The target was the transposase IS200-like protein from Maioricimonas rarisocia.

Target sequence: MSDRRRILDDRLYCHFVTFSCHRRRRLLDLDQPKRILLGQRNDQLDRQNARCVGFVVMPDHVHAVVWFPEAGQLSRFMHGWKRLSSYAIRDWYRRPTTVAGTSPSLPPAWHAEEYG

Starting nanobody, numbered sequentially along the chain: QVQLQESGGGLVQAGGSLRLSCAASGGTDNTFAMGWFRQAPGKEREFVAASFVDDGGTYYADSVRGRFTISRDNAKNTVYLEMNSLKPEDTAVYYCAAYALIYRGGILVGAETFWGQGTQVTVSS

A model of the two together, with the target as the first chain:
């Protein structure tokens, strides 16, 4: 376990976070995956009485600045956001109406946890 | 570099009121919120209140909700904390904080918090 995460979480209520699509896939090039990502972010912000004050979506990664009213909220926020968005994005890509002919078993959407 | 100057602290009897001010200067263009924290002797620093630049949204710790009011003058980059119904438990050093976004090449790459040096508030029984 990294002591740096505990120190940063205790330091401030404002956090810069980043995470990338697993294997650098461009999962966020299409509108629906972006809407899923934003929807899950907004749900987690509401659940935690938090604010997202900066947000960048690139085709293969995300940057965000999030603010929480209490110390120690970041890990729960990131876990919920990444897990639920990964599931829903993978579910959307598996639908038979997408690209020709296959119903693939998809890896997780996001690379292992990276956040600042 | 954002610089913060607090003022308005002092000694007051329980039930009294004080108004703290915090003026920000130097590089405030990317500041998205300002707020107040406090630290009593032997305790950890704790959040008191915050005000957001974009919509004026305010947040308060449960221990001060209803007694303290944060407000902000965006033209002066100044935040205020009006403290009413003060209790001995409110005795602490109060720190102003400013939160800023960091951009590099037009891309959001981080955030930073700037702190003032603190102002003492002492509430006597």
């Amino acid at each position: 376990m990294s002591d740096r995460r505990r120190i940063l979480d205790d330091r401030l209520y404002c956090h810069f976070v980043t995470f990338s699509c697993h294997r650098r896939r461009r999962l966020l090039d299409l509108d629906q995956p972006k809407r899923i990502l934003l929807g899950q972010r907004n749900d987690q912000l509401d659940r935690q009485n938090a604010r997202c004050v900066g947000f960048v979506v690139m085709p293969d990664h995300v940057h965000a600045v999030v603010w929480f009213p209490e110390a120690g909220q970041l890990s729960r926020f990131m876990h919920g956001w990444k897990r639920l968005s990964s599931y829903a994005i993978r579910d959307w890509y598996r639908r038979p109406t997408t690209v020709a002919g296959t119903s693939p078993s998809l890896p997780p959407a996001w690379h292992a946890e990276e956040y600042g | 570099q954002v610089q913060l100057q607090e003022s308005g602290g002092g000694l007051v009897q329980a039930g009294g009121s004080l108004r703290l001010s915090c003026a920000a200067s130097g590089g405030t263009d990317n500041t998205f919120a300002m707020g107040w924290f406090r630290q009593a002797p032997g305790k950890e620093r704790e959040f008191v209140a915050a005000s957001f630049v974009d919509d004026g949204g305010t947040y308060y710790a449960d221990s001060v909700r209803g007694r303290f009011t944060i407000s902000r003058d965006n033209a002066k980059n100044t935040v205020y904390l009006e403290m009413n119904s003060l209790k001995p438990e409110d005795t602490a050093v109060y720190y102003c904080a400013a939160y800023a976004l960091i951009y590099r090449g037009g891309i959001l790459v981080g955030a930073e918090t700037f702190w003032g040096q603190g102002t003492q508030v002492t509430v006597s029984s």

All structures and binding changes described here were predicted by computation, and none was measured.

The first variant, G57L in CDR2, made no appreciable difference to predicted binding. Leucine only grazed target R51, as glycine had, and binder Y59 lost its hydrogen bond to that arginine. The added bulk apparently found little to pack against, and the starting design remained the incumbent.

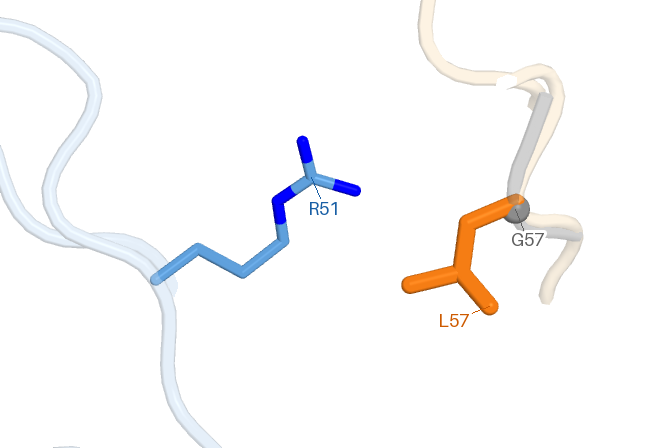
G57L near target R51, with the old binder laid onto the new pose; in the close-ups the old side chain is gray, the new one orange and the target's residues blue. Throughout, dashed lines are the polar contacts of just the one model drawn; some don't hold up in repeat predictions, and the text doesn't count them.

Y59H, also in CDR2, came out about level with the incumbent and was not kept. Tyrosine had packed against target N49, R51 and W67 and hydrogen-bonded to R51. The smaller histidine retained only W67, a contact that binder Y99 lost. The tyrosine's longer reach therefore seemed dispensable in this pose.

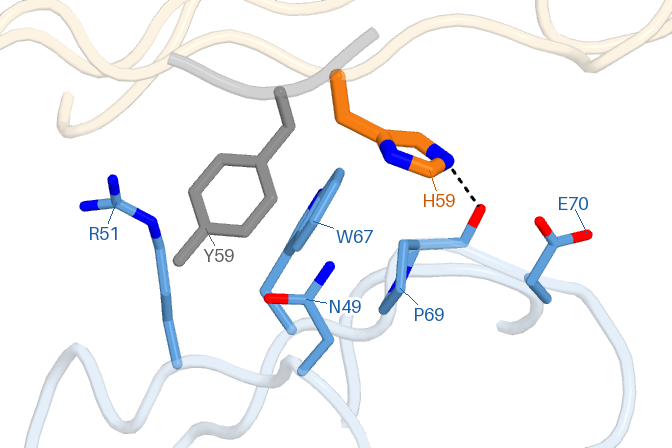
Y59H with target N49, R51, W67, P69 and E70.

D55Y+L101F was computed to be unfavorable. In the incumbent, D55 of CDR2 formed a salt bridge with target R51, while L101 of CDR3 lay against target V53 and V65. The variant could not be placed reliably on the target. Either the missing charge or the bulkier ring against the valines could have been responsible.

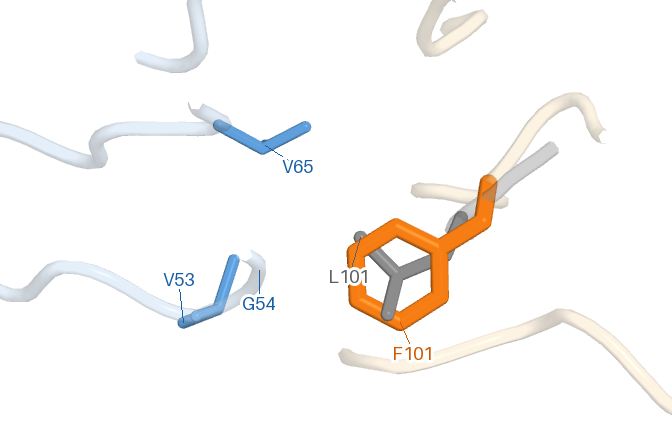
The L101F mutation with target V53, G54 and V65.

G110A in CDR3 left the prediction essentially unchanged and was set aside. Both glycine and alanine made only marginal contact with target F16 and V65, so the extra methyl group probably buried little surface. Binder E44 also came close to target D9, a pairing of like charges.

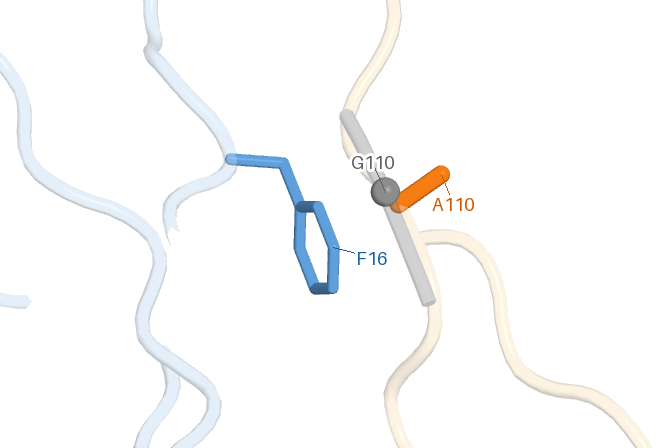
G110A beside target F16.

F52W+Y99G was expected to be a much weaker binder. F52 in CDR2 had rested on target R51, V53 and W67, and Y99 in CDR3 on target C14 and W67. No dependable pose emerged once the first ring was enlarged and the second removed. Both mutations altered the packing around W67, but their effects could not be separated.

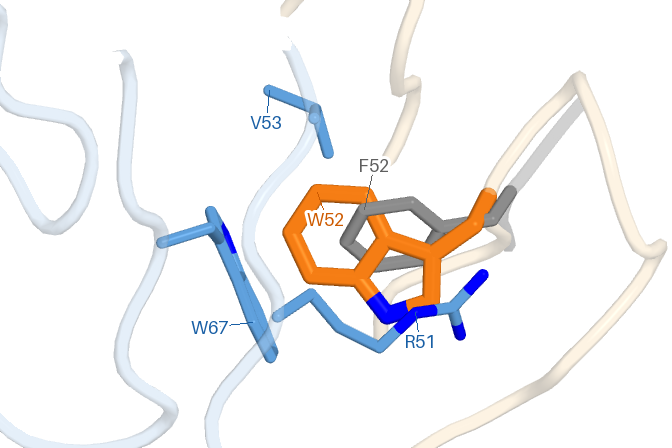
F52W with target R51, V53 and W67, the variant laid onto the earlier design's pose.

F52Y+D55S likewise gave a large predicted loss, and its position on the target was uncertain. The pair added a hydroxyl to the ring packed against target R51, V53 and W67 and removed a carboxylate that had paired with R51. A poorly accommodated polar group, the lost salt bridge or both may have contributed.

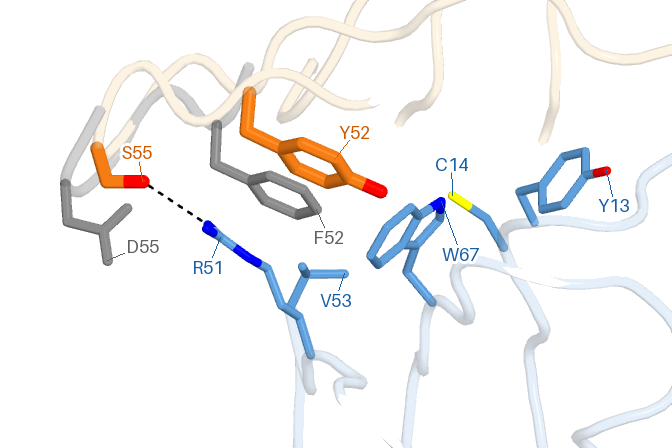
F52Y+D55S with target Y13, C14, R51, V53 and W67.

A50F in CDR2 came out ahead in the prediction and became the incumbent. Alanine had contacted target W67, whereas phenylalanine reached both W67 and L12. The pose shifted, with binder F47 and Y99 leaving W67 and binder Y59 no longer packing against target R51. A large nonpolar ring next to the tryptophan and leucine apparently more than repaid those losses.

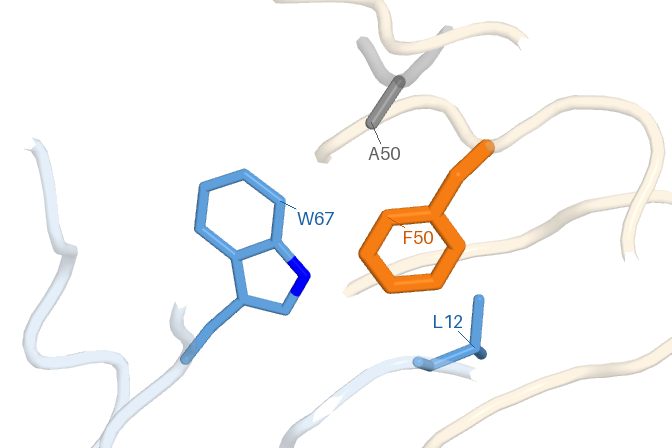
A50F with target L12 and W67.

On this new background, F52H+L108F fell far behind in the prediction. F52 had packed against target R51 and W67. L108 in CDR3 had nestled among target G54, F55, V56, A64 and V65, with a backbone hydrogen bond to target H63. With a more polar ring at 52 and a larger side chain at 108, the variant had no reliable pose.

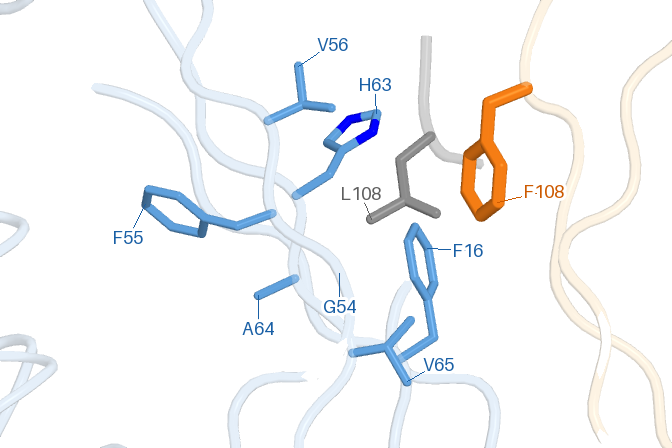
L108F with target F16, G54, F55, V56, H63, A64 and V65, the variant laid onto the earlier design's pose.

L101M+L108H was computed to be strongly unfavorable. The two CDR3 leucines had covered adjoining parts of the target's strands, L101 at V53, G54 and V65 and L108 around G54 to V56, A64 and V65. No trustworthy complex was obtained. Flexible methionine and polar histidine may fit this hydrophobic surface less well than branched leucine, although neither was tested alone.

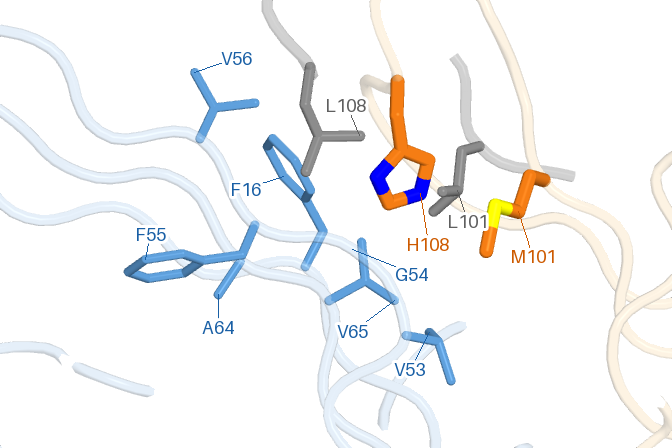
L101M+L108H with target F16, V53, G54, F55, V56, A64 and V65.

A large predicted loss also followed F52L+L108Y, again without a well-defined pose. The variant took away the aromatic ring lying on target R51 and W67 and put a long, hydroxyl-bearing ring at the leucine's site by target V56 and V65. Lost packing at the former or crowding at the latter could explain the result.

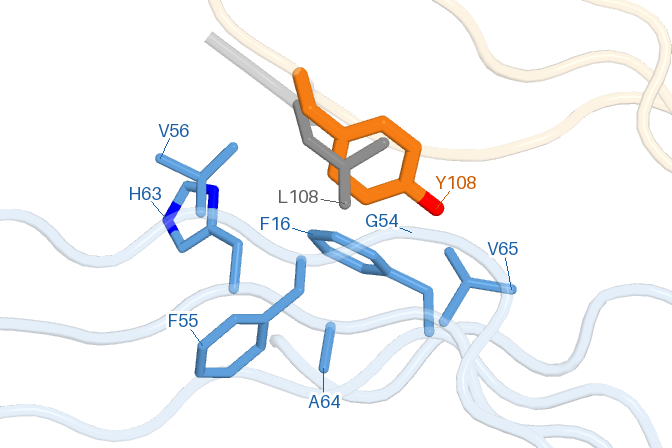
L108Y with target F16, G54, F55, V56, H63, A64 and V65, the variant laid onto the earlier design's pose.

Y59F came out behind the incumbent in the prediction. In the A50F design, the tyrosine packed against target W67 and hydrogen-bonded to the backbone of target P69. Phenylalanine contacted both residues but could not make that bond, and the pose moved. The hydroxyl may have helped to position this edge of the interface, so Y59 was retained.

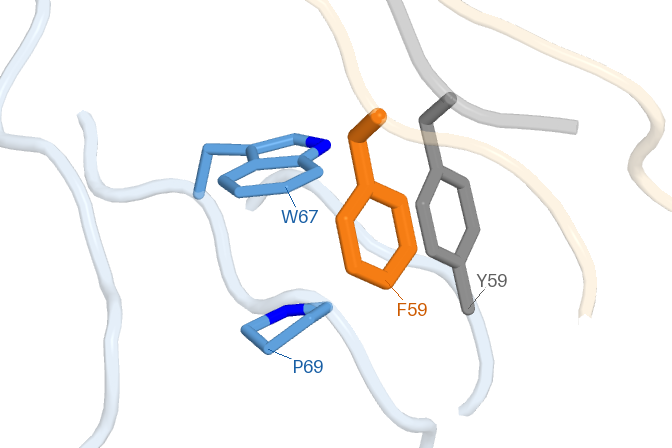
Y59F with target W67 and P69.

A111F in CDR3 produced a predicted gain and was carried forward alongside A50F. Alanine had reached only target V65. Phenylalanine kept that contact and extended to target C14, H15 and F16 on a neighboring strand, suggesting that it covered a largely nonpolar surface that the methyl group had left open.

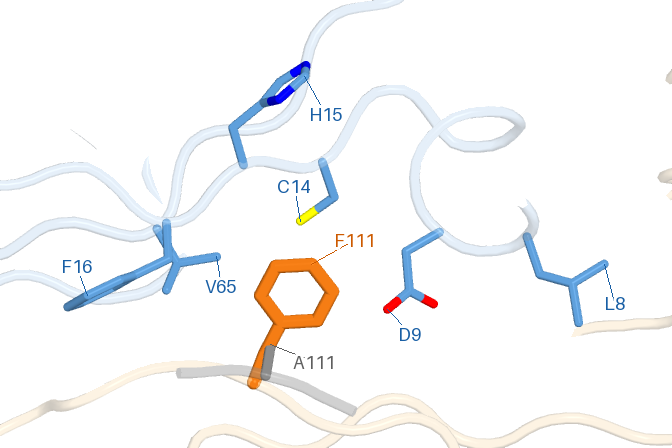
A111F with target L8, D9, C14, H15, F16 and V65.

F52I+F111P was expected to bind far more weakly than the incumbent, and its pose could not be established. It removed both the ring on target R51, V53 and W67 and the newly added ring on target C14, H15, F16 and V65. Proline may also have distorted CDR3 by restricting its backbone, but the loss could not be assigned to either mutation.

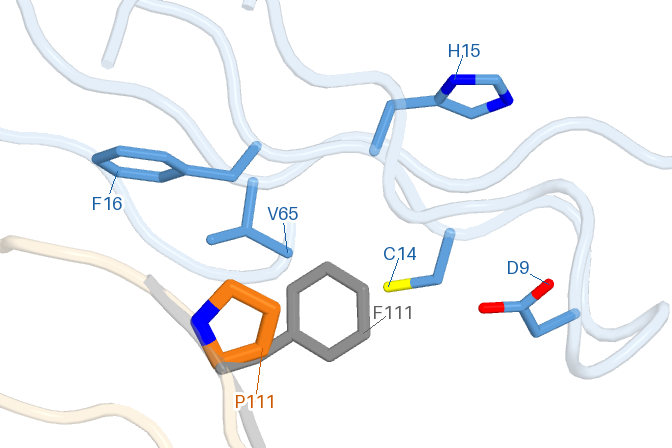
The F111P mutation with target D9, C14, H15, F16 and V65.

A100G+T113V, both in CDR3, was computed to be favorable and joined A50F and A111F in the incumbent. Position 100 had no consistent contact with the target as either alanine or glycine. At 113, threonine had merely brushed target D9, while valine packed against target L12. Binder F111 lost its packing with target F16. The new hydrophobic contact was a plausible source of the gain, though glycine could also have helped by letting the loop adjust.

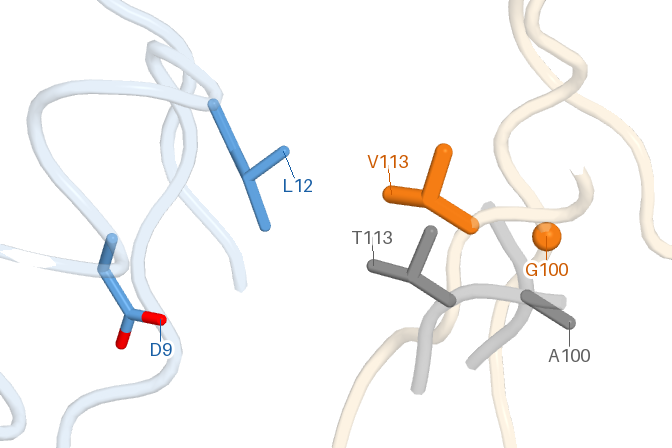
A100G+T113V with target D9 and L12.

Y59F, applied to this updated incumbent, again gave a predicted loss. Here the tyrosine packed against target R51 and W67, and phenylalanine exchanged R51 for target P69. Because the tyrosine showed no hydrogen bond to the target on this background, the bond to P69 could not account for both Y59F results. The contacts left the preference for tyrosine partly unexplained.

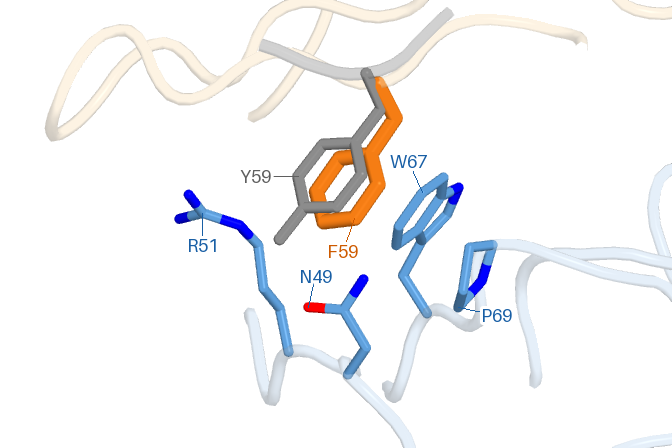
Y59F with target N49, R51, W67 and P69.

L101D+V109T in CDR3 came out far behind in the prediction. L101 had packed against target V53, G54 and V65, and V109 had lightly touched target F16. Neither replacement held a stable contact, the pose shifted, and binder D54 lost its salt bridge to target R51. Burying a carboxylate against valines is costly, which made L101D the likelier cause, although it was not isolated.

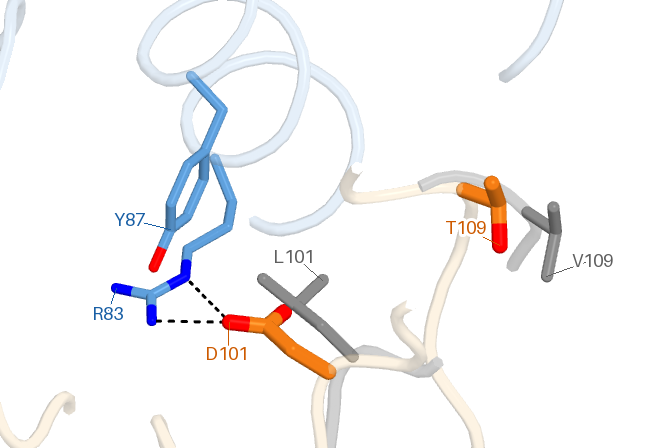
L101D+V109T with target R83 and Y87, the old binder laid onto the new pose.

L108F on its own was computed to be strongly unfavorable. Phenylalanine preserved the leucine's packing and the backbone hydrogen bond to target H63, and it added packing against target F16 and H63. Binder I107 also reached target V56. However, binder L101 lost its hold on target V53 and G54. The larger ring may have displaced its neighbor in the loop, which would be consistent with the predicted losses of the earlier variants carrying a ring at 108.

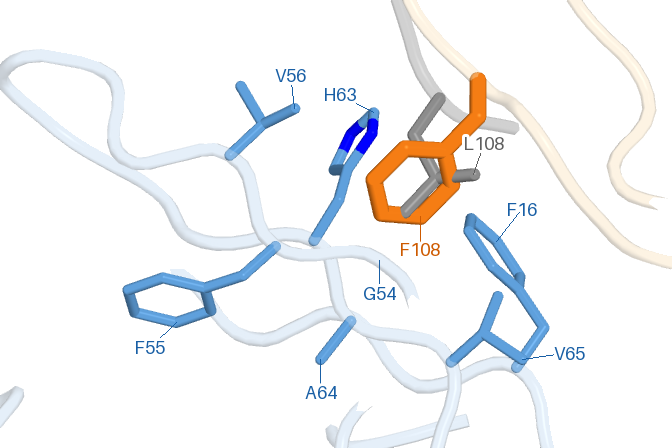
L108F with target F16, G54, F55, V56, H63, A64 and V65.

G57S brought neither a clear predicted gain nor a loss, and the incumbent stood. Serine formed a hydrogen bond with target R51, which glycine had scarcely touched. Such a bond may do little more than replace one to water, and the result agreed with G57L in suggesting a tolerant position.

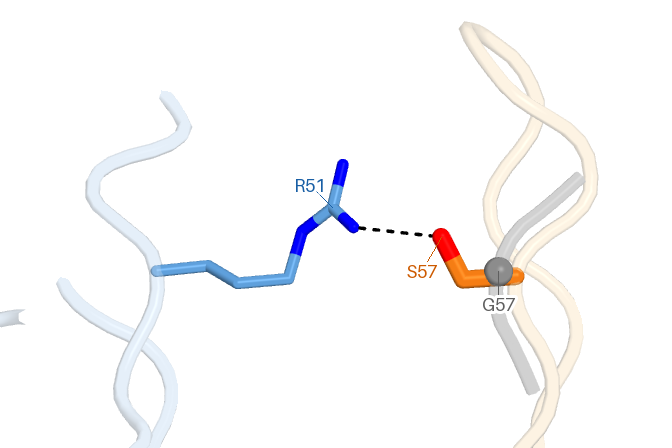
G57S with target R51.

The best design overall carried A50F+A100G+A111F+T113V. It was expected to be a much stronger binder than the starting nanobody, and its interface was predicted with confidence.

Final sequence: QVQLQESGGGLVQAGGSLRLSCAASGGTDNTFAMGWFRQAPGKEREFVAFSFVDDGGTYYADSVRGRFTISRDNAKNTVYLEMNSLKPEDTAVYYCAAYGLIYRGGILVGFEVFWGQGTQVTVSS

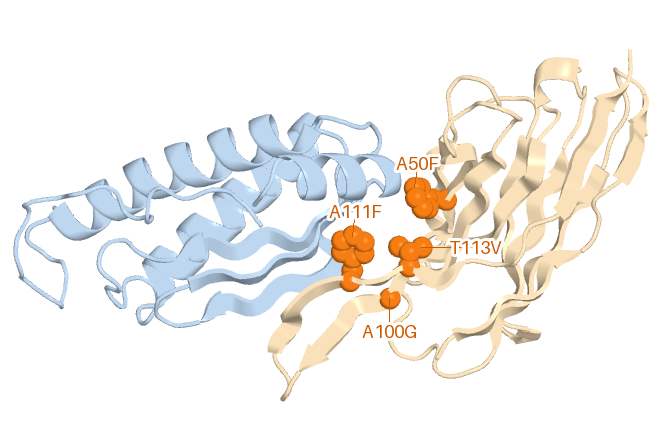
The whole final complex, with the target in pale blue, the binder in pale orange and the side chains that differ from the start as orange spheres.

Overall, the predictions favored broad hydrophobic coverage of the target's strands and of the adjacent L12 and Y13. Phenylalanine was preferred to alanine at binder position 50, against target W67, and at 111, against target C14, H15 and V65. Valine at 113, introduced together with glycine at 100, joined binder Y99, F111 and W115 around target L12, where Y99 also hydrogen-bonded to the backbone. Binder F32 covered target C14 and V53, and framework F37 and F47 covered target Y13. Acidic residues complemented this core, with binder D54 and D55 paired to target R51 and binder E44 to target R11.

The predictions also favored keeping leucine at binder positions 101 and 108, on the target surface around G54 and V65, and tyrosine over phenylalanine at 59. F52 appeared worth preserving, since every variant that replaced it fell far behind, although each carried a second mutation. The changes to avoid were rings at 108 and, on the evidence of paired mutations only, charge or extra bulk at 101, proline at 111 and removal of D55 or Y99. The substitutions tried at 57 and 110 offered no predicted benefit, and additional contacts did not guarantee a gain when neighboring packing was lost.